The target is a PTS HPr component family protein from Blautia, with the sequence: MCERTVRFSEINEIKEFVSAACRCKFDIDVVSGRIVIDAKSILGMLSLNWDEELRVVYEEQDPQFENVLQKYMTS

The starting binder is an antibody Fv, with the sequence: VH: EVQLVESGGGLVQPGGSLRLSCAASGFTFSNYDMNWVRQAPGKGLEWVGQIRNKANGGTTHYAESVKGRFTISRDDSKNSLYLQMNSLKTEDTAVYYCAYSRPLSNISFAYWGQGTTVTVSS VL: DIVMTQTPLSLSVTPGQPASISCKSSQSVVVLRGVSALNWVLQKPGQSPQRLIYEEFLRRSGVPDRFSGSGSGTDFTLKISRVEAEDVGVYYCMQSKGAPTFGQGTKLEIK

A model of the two together, with the target as the first chain:
Amino acid sequence: MCERTVRFSEINEIKEFVSAACRCKFDIDVVSGRIVIDAKSILGMLSLNWDEELRVVYEEQDPQFENVLQKYMTS
Amino acid sequence: EVQLVESGGGLVQPGGSLRLSCAASGFTFSNYDMNWVRQAPGKGLEWVGQIRNKANGGTTHYAESVKGRFTISRDDSKNSLYLQMNSLKTEDTAVYYCAYSRPLSNISFAYWGQGTTVTVSS
Amino acid sequence: DIVMTQTPLSLSVTPGQPASISCKSSQSVVVLRGVSALNWVLQKPGQSPQRLIYEEFLRRSGVPDRFSGSGSGTDFTLKISRVEAEDVGVYYCMQSKGAPTFGQGTKLEIK
């Protein structure tokens, strides 16, 4: 299990993140407090509070997805 | 690999009843919302209804054309989805597909089964 | 119910050429921040339906990037930049803001 902490500043960053998640075969979850959202859903991602750090949780590594995550990682 | 396998289709007279099943494997069934979609011969697709997963209330929702006649249920211990069809009409003749979507997302039918055929005819 | 209307209902395309399918909804299917619950489904001959595009423009893993979706709340387009023989089938748009409803389908053929 892999986990990264990220933050987004604008909608285009979220669109890039979701597009990268959609290319992965494995499920990817985004966690905000007690809320768990499908990282492959732009509507789900847009419903979250962007001012806060978000936890991205997934089971497998994908080099392309990791490159996108690195852009937005906070730690 | 994700698999959804429908069964229970057949020939039935108008006014009769039939129960369809969908056996799921390759994913954690209890985490997903489940749907029925049908396709009449030579026609397009029609959503029939949905059952949400237990964590999100287990609620059911139906297309107007089937309300009061069809009942969707699930058994998470058996990874199975069911469609009880009562008071069948010739308009209900179709291939019936099960499909799933992740909860808290808009319905998008991520995966579809192979379908099972229901024929309502005298 | 939200009515979905597709045009054209049939499309014959030379391989390698682009194709475009229009879908109009009887009311807005925008859910949040201009993003619509609009999906495209392909049913290839003799096969079960499969999802191509969801939430207006998102592609599932394994869907080629020559497929793209766009739209504006009531008017949506599926584009195939270069049609290939494997693209034949019936394309349905579907909204899921309310109870899901499908367009009539567009049959894509190779000429």

Residues are numbered sequentially along each chain, without an antibody numbering scheme. All structures and binding effects described here are computed; none is measured.

The site centres on a target helix bearing Ile42, Leu43, Leu46 and Ser47, preceded by Lys40 and Ser41. Nearby lie a second helix, with Val18, Cys22 and Arg23, and an acidic patch of Asp27, Asp29 and Asp38. In the starting model, CDR-L1 covers the central helix, CDR-L2 reaches from its beginning to the second helix, and CDR-H3 meets the acidic patch. Each trial modifies the working design, the best variant so far, and is compared with it.

## Trial 1: N106F/R59Y

The predicted binding outlook for heavy-chain N106F with light-chain R59Y is strongly negative. Heavy-chain Asn106 originally rests against target Leu43, while light-chain Arg59 only grazes target Cys22. The variant has no reliably modelled pose, so crowding by either new aromatic ring remains conjecture.

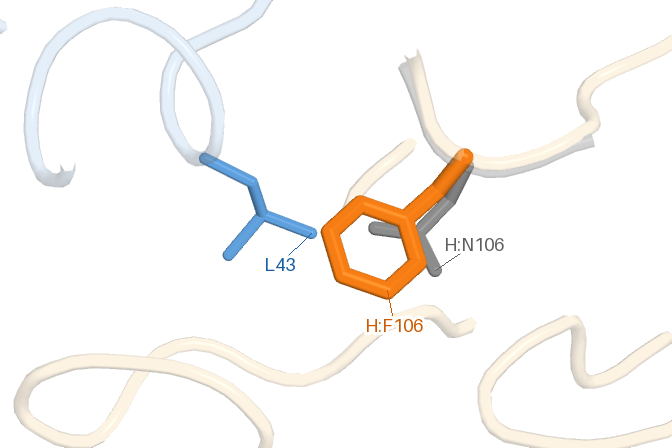
Heavy-chain N106F beside target Leu43, with the old side chain in gray, the new one in orange and the target in blue. Throughout, dashed lines are the polar contacts of just the one model drawn; the text counts only contacts that most of the models share.

## Trial 2: R33W/F57V

Predicted binding by the light-chain R33W/F57V variant trails far behind that of the working design. Before substitution, Arg33 lies against target Leu46 and Trp50, and Phe57 against target Ile42. The new contacts are uncertain, but rigid tryptophan may fit poorly where arginine can bend, and valine may fall short of Ile42.

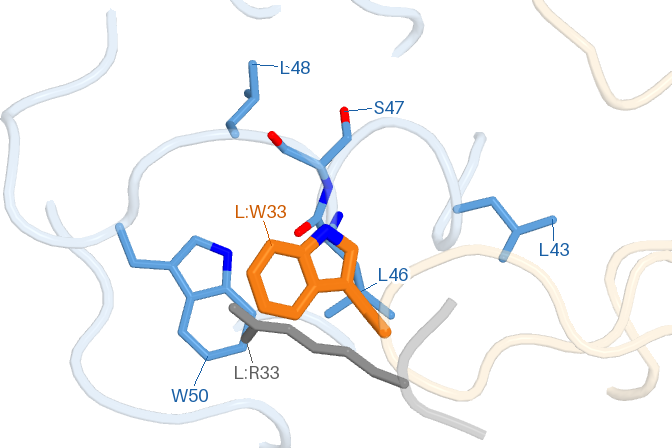
Light-chain R33W, overlaid on the earlier pose, near target Leu46 and Trp50.

## Trial 3: F57Y/S61R

Once light-chain F57Y/S61R is made, the modelled interaction with the target is severely undermined. Phe57 contacts target Ile42, and Ser61 sits close enough to hydrogen-bond with the target backbone at Cys22 and Arg23. Such an approach may leave little room for arginine, although the variant cannot be placed with confidence and the tyrosine hydroxyl could also contribute.

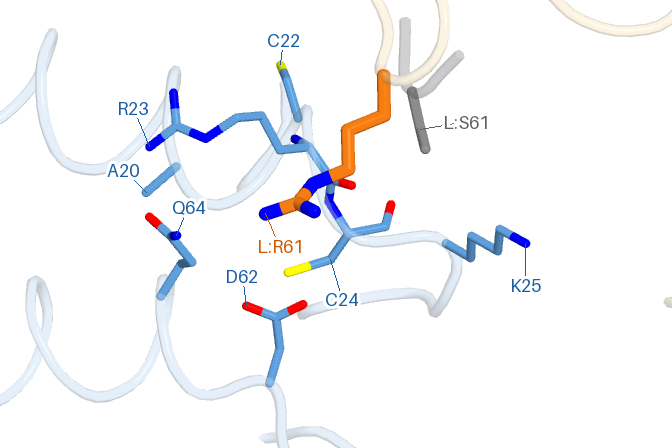
Light-chain S61R, overlaid on the earlier pose, near target Cys22, Arg23 and Lys25.

## Trial 4: L104G/V35I

For the variant pairing heavy-chain L104G with light-chain V35I, the predicted affinity improves. Heavy-chain Leu104 only brushes target Val36, and glycine makes no persistent contact. Light-chain Ile35 retains valine's packing against target Ile42 and Leu43 but gives up Leu46.

These contacts do not explain the gain. Isoleucine may fit the nonpolar surface better, or glycine may relax CDR-H3. Both substitutions enter the working design.

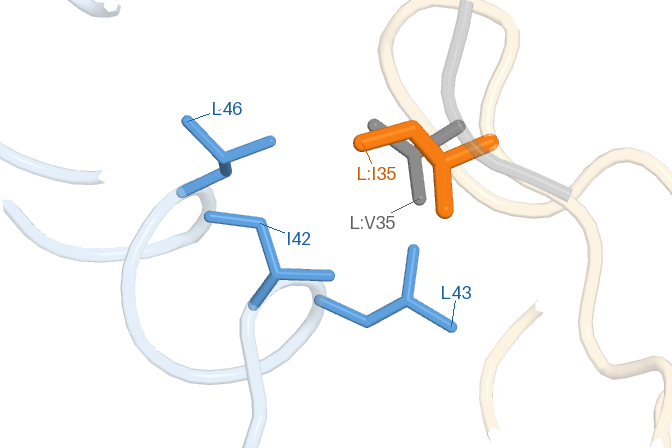
Light-chain V35I beside target Ile42, Leu43 and Leu46.

## Trial 5: E55I/R60Y

Light-chain E55I/R60Y has a sharply negative computed binding outlook. Glu55 hydrogen-bonds to target Ser41 and to the backbone of Ile42 and Leu43, whereas light-chain Arg60 has no lasting contact. A carboxylate suits the start of a helix, where backbone amides lack partners. Isoleucine cannot accept these bonds, which may explain why no dependable pose emerges.

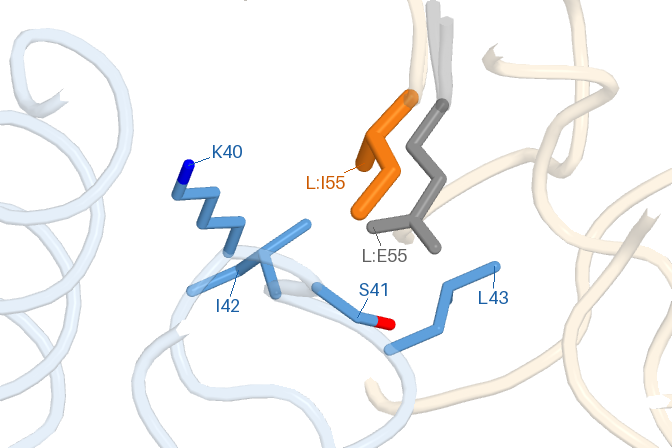
Light-chain E55I, overlaid on the earlier pose, near target Ser41, Ile42 and Leu43.

## Trial 6: R33E/E55T

Modelled binding by the light-chain R33E/E55T variant falls far below that of the working design. The substitutions alter both Arg33, which lies on target Leu46, and the hydrogen-bonding Glu55. Threonine is polar but probably too short to reach the same partners. With the pose unresolved, its effect cannot be separated from the charge reversal at position 33.

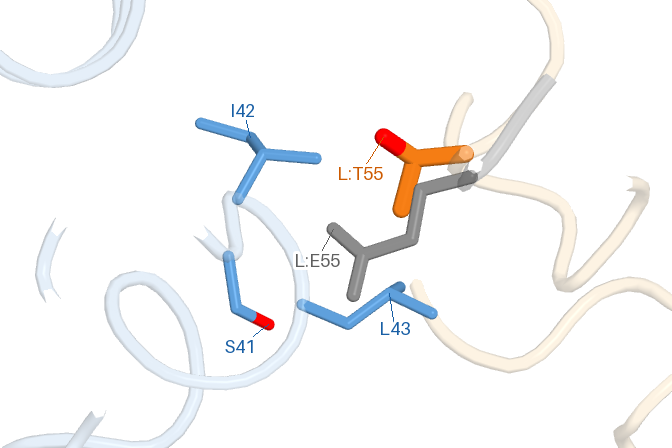
Light-chain E55T, overlaid on the earlier pose, near target Ser41, Ile42 and Leu43.

## Trial 7: R102K/Y54E

With heavy-chain R102K and light-chain Y54E in place, the predicted interaction is weakened. Heavy-chain Lys102 preserves arginine's salt bridges to target Asp29 and Asp38, but light-chain Glu54 loses the framework tyrosine's hydrogen bond to the target Lys40 backbone.

Other light-chain contacts shift. Arg60 and Ser61 gain bonds to the target backbone at Lys40 and Cys22, respectively, Ile35 trades target Ile42 for Leu46, and Glu55 loses its bond to target Leu43. The pattern points toward Y54E without isolating it.

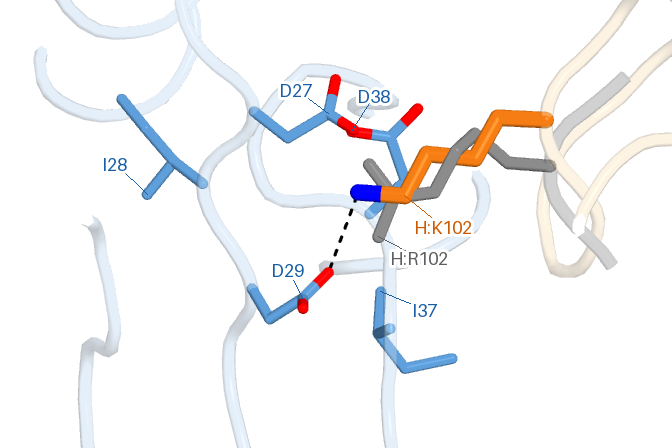
Heavy-chain R102K beside target Asp27, Asp29 and Asp38.

## Trial 8: R102K/L58Y

For heavy-chain R102K combined with light-chain L58Y, the computed affinity declines steeply. Light-chain Leu58 normally sits among target Val18, Cys22 and Ile42, and the variant yields no trustworthy pose. Since heavy-chain Lys102 keeps the salt bridges in trial 7, the likelier cause is a larger, more polar tyrosine in this hydrophobic space between helices.

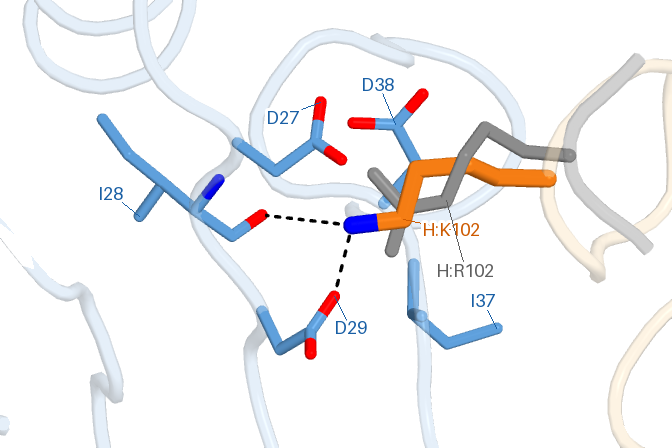
Heavy-chain R102K with target Asp27, Asp29, Ile37 and Asp38.

## Trial 9: N106W/E55I

The binding outlook for heavy-chain N106W with light-chain E55I is predicted to be very unfavorable. Heavy-chain Asn106 now only skims target Leu43, while light-chain Glu55 bonds to the start of the same helix. The new arrangement is uncertain. Loss of the carboxylate is a plausible cause, as in trial 5, and tryptophan may add crowding.

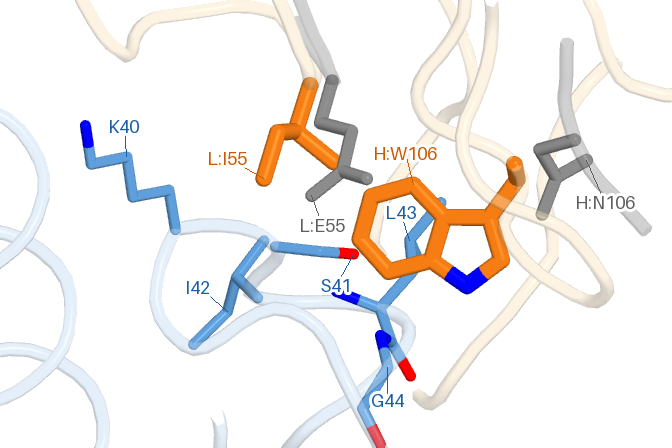
Light-chain E55I and heavy-chain N106W, overlaid on the earlier pose, near target Lys40 through Gly44.

## Trial 10: R33Y/L58W

Binding by the light-chain R33Y/L58W variant is expected to lag far behind that of the working design. Yet Tyr33 keeps target Leu46 and adds Ile11 and Trp50, while Trp58 keeps leucine's partners and adds target Lys15 and Ser19. The contacts do not account for the decline, showing that a broader footprint need not mean a better fit.

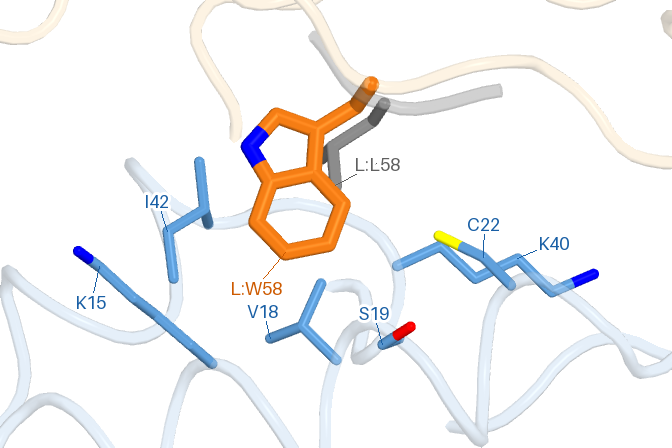
Light-chain L58W among target Lys15, Val18, Ser19, Cys22 and Ile42.

## Trial 11: R102Y/L32F

Once heavy-chain R102Y and light-chain L32F are made, the computed interaction is greatly weakened. Tyrosine cannot reproduce arginine's salt bridges to target Asp29 and Asp38, and phenylalanine enlarges a side chain already resting on target Leu46 and Ser47. Either change could explain the lack of a well-defined pose.

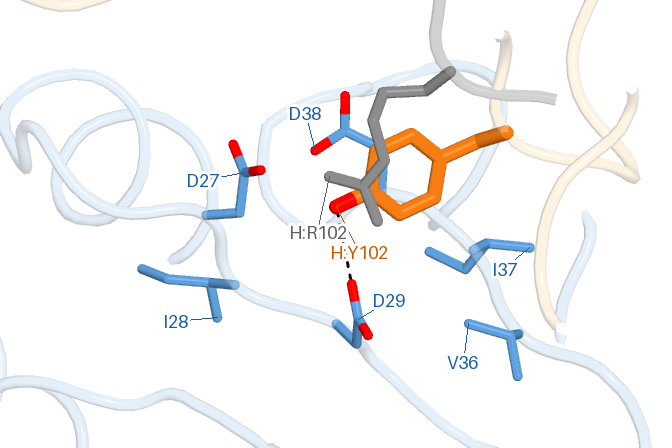
Heavy-chain R102Y beside target Asp27, Asp29 and Asp38.

## Trial 12: P103R/S105I

For the heavy-chain P103R/S105I variant, the modelled affinity improves. Neither original residue engages the target consistently. Arg103 now lies along target Val36 and Ile37 and forms a backbone-to-backbone hydrogen bond with Asp38, perhaps helped by having the amide hydrogen that proline lacks. Ile105 covers target Leu43, Gly44 and Ser47, where glycine plausibly leaves room for a branched side chain.

Elsewhere, light-chain Arg33 gains contact with target Ile11, and heavy-chain Tyr32 loses a hydrogen bond to target Asp27. Both substitutions are carried forward, their separate contributions unknown.

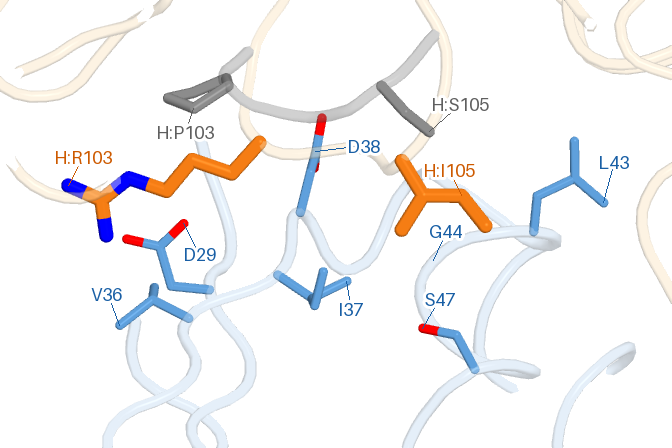
Heavy-chain P103R/S105I with target Val36, Ile37, Asp38, Leu43, Gly44 and Ser47.

## Trial 13: I35N/E55F

Light-chain I35N/E55F carries a strongly negative predicted binding outlook. Asparagine puts a polar amide where isoleucine meets target Ile42 and Leu43, while phenylalanine puts a nonpolar ring where glutamate accepts hydrogen bonds. Both appear chemically mismatched, though no reliable model of the new contacts is available.

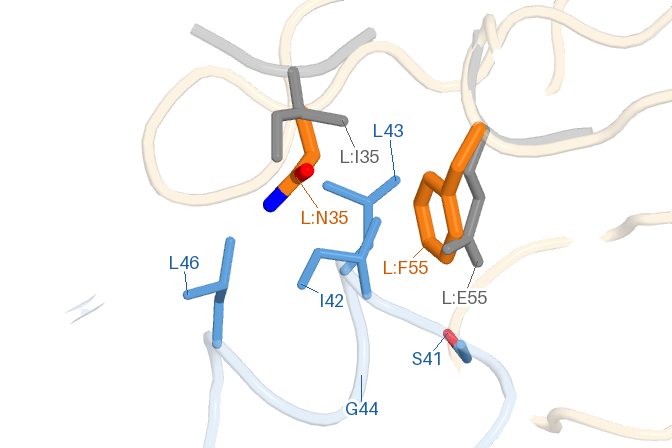
Light-chain I35N/E55F, overlaid on the earlier pose, near target Ser41, Ile42, Leu43 and Leu46.

## Trial 14: L32W/Y54Q

Computed binding by the light-chain L32W/Y54Q variant trails that of the working design by a wide margin. Gln54 keeps the bond to the target Lys40 backbone but loses tyrosine's packing there, and Trp32 retains target Ser47 but loses Leu46.

Light-chain Arg33 also parts from target Ile11 and Leu46, and light-chain Ile35 from target Ile42. New hydrogen bonds, from heavy-chain Tyr32 to target Asp27 and light-chain Ser61 to the target Arg23 backbone, apparently fail to offset this lost packing.

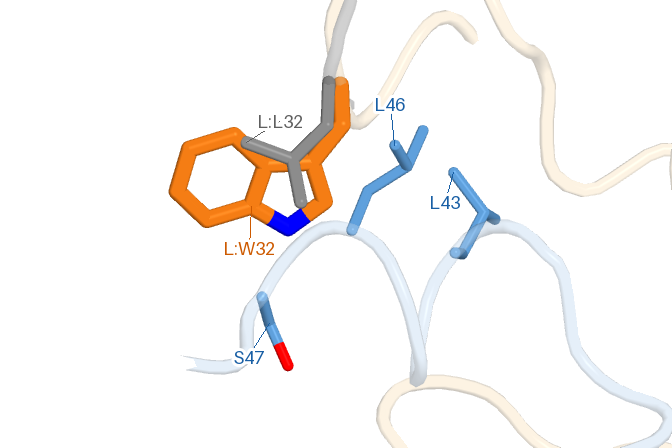
Light-chain L32W beside target Leu43, Leu46 and Ser47.

## Trial 15: N106V

Once heavy-chain N106V is made, the predicted interaction is strengthened. Asparagine's marginal contact with target Leu43 becomes consistent packing by valine. As the sole substitution, N106V accounts for the gain, probably by offering leucine a nonpolar partner of about asparagine's size. The aromatic residues of trials 1 and 9 may be too large, though neither is tested alone. Val106 joins the working design.

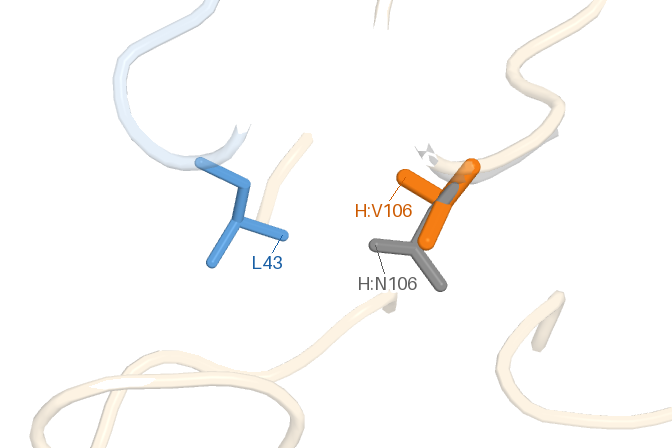
Heavy-chain N106V beside target Leu43.

## Trial 16: I35V/A37L

For the light-chain I35V/A37L variant, the expected affinity drops sharply. Val35 keeps contact with target Ile42 and Leu43, and Leu37 presses on Leu43, which alanine scarcely reaches. However, heavy-chain Ile105 and Val106 both lose Leu43, and Ile105 also loses target Ser47. Because the starting design accommodates Val35, the likelier explanation is that the new leucine displaces CDR-H3.

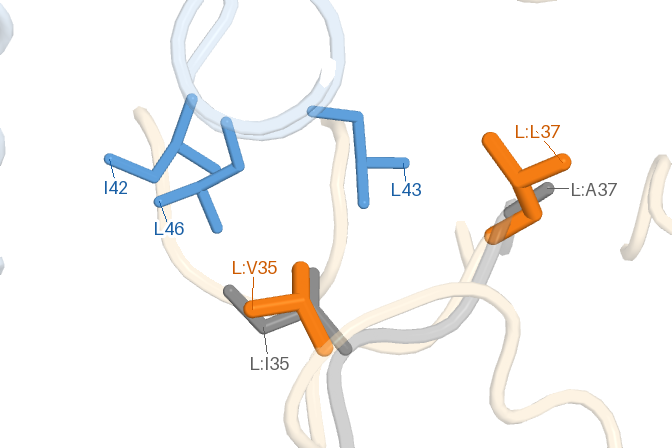
Light-chain I35V/A37L beside target Ile42, Leu43 and Leu46.

## Trial 17: R33M/S36W

The modelled binding outlook for light-chain R33M/S36W is very poor. Arg33 contacts target Ile11 and Leu46, while Ser36 lies at the fringe of target Leu43. The variant's placement is uncertain. Methionine might mimic arginine's aliphatic portion but lacks its charge, and tryptophan in place of a small serine may distort CDR-L1.

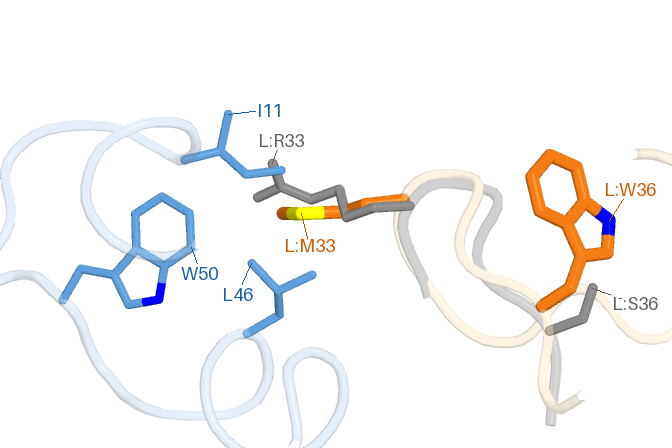
Light-chain R33M/S36W with target Ile11, Leu46 and Trp50.

## The resulting design and its interface

The best design overall is that of trial 15, which combines heavy-chain P103R/L104G/S105I/N106V with light-chain V35I. It is predicted to bind far better than the starting design, and its interface is modelled with confidence.

Its sequence is: VH: EVQLVESGGGLVQPGGSLRLSCAASGFTFSNYDMNWVRQAPGKGLEWVGQIRNKANGGTTHYAESVKGRFTISRDDSKNSLYLQMNSLKTEDTAVYYCAYSRRGIVISFAYWGQGTTVTVSS VL: DIVMTQTPLSLSVTPGQPASISCKSSQSVVVLRGISALNWVLQKPGQSPQRLIYEEFLRRSGVPDRFSGSGSGTDFTLKISRVEAEDVGVYYCMQSKGAPTFGQGTKLEIK

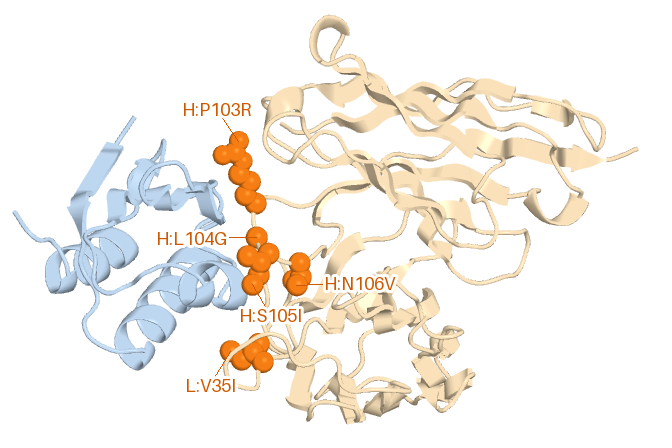
The final complex, with the target in pale blue, the binder in pale orange and side chains that differ from the start as orange spheres.

The predictions favor medium-sized aliphatic side chains around the target's central helix. Heavy-chain Ile105 and Val106 and light-chain Val31 and Ile35 surround target Leu43. Light-chain Leu32 and Arg33 cover target Leu46, and light-chain Leu58 spans target Val18 and Ile42.

Around this core, they favor a positive charge at heavy-chain position 102, where arginine finally pairs with target Asp27, Asp29 and Asp38, and a backbone able to bond with Asp38 at heavy-chain position 103. In the light chain, they favor the Glu55 carboxylate at the start of the central helix, Tyr54 against target Lys40, and the small Ser61 beside target Cys22.

What to avoid is less certain, since every unfavorable trial pairs two substitutions. The predictions nevertheless argue against replacing light-chain Glu55 or Tyr54, removing the charge facing the acidic patch, or introducing aromatic bulk at light-chain positions 32, 33 and 58 or heavy-chain position 106. They favor compact nonpolar additions near target Leu43, provided these leave the neighboring contacts in place.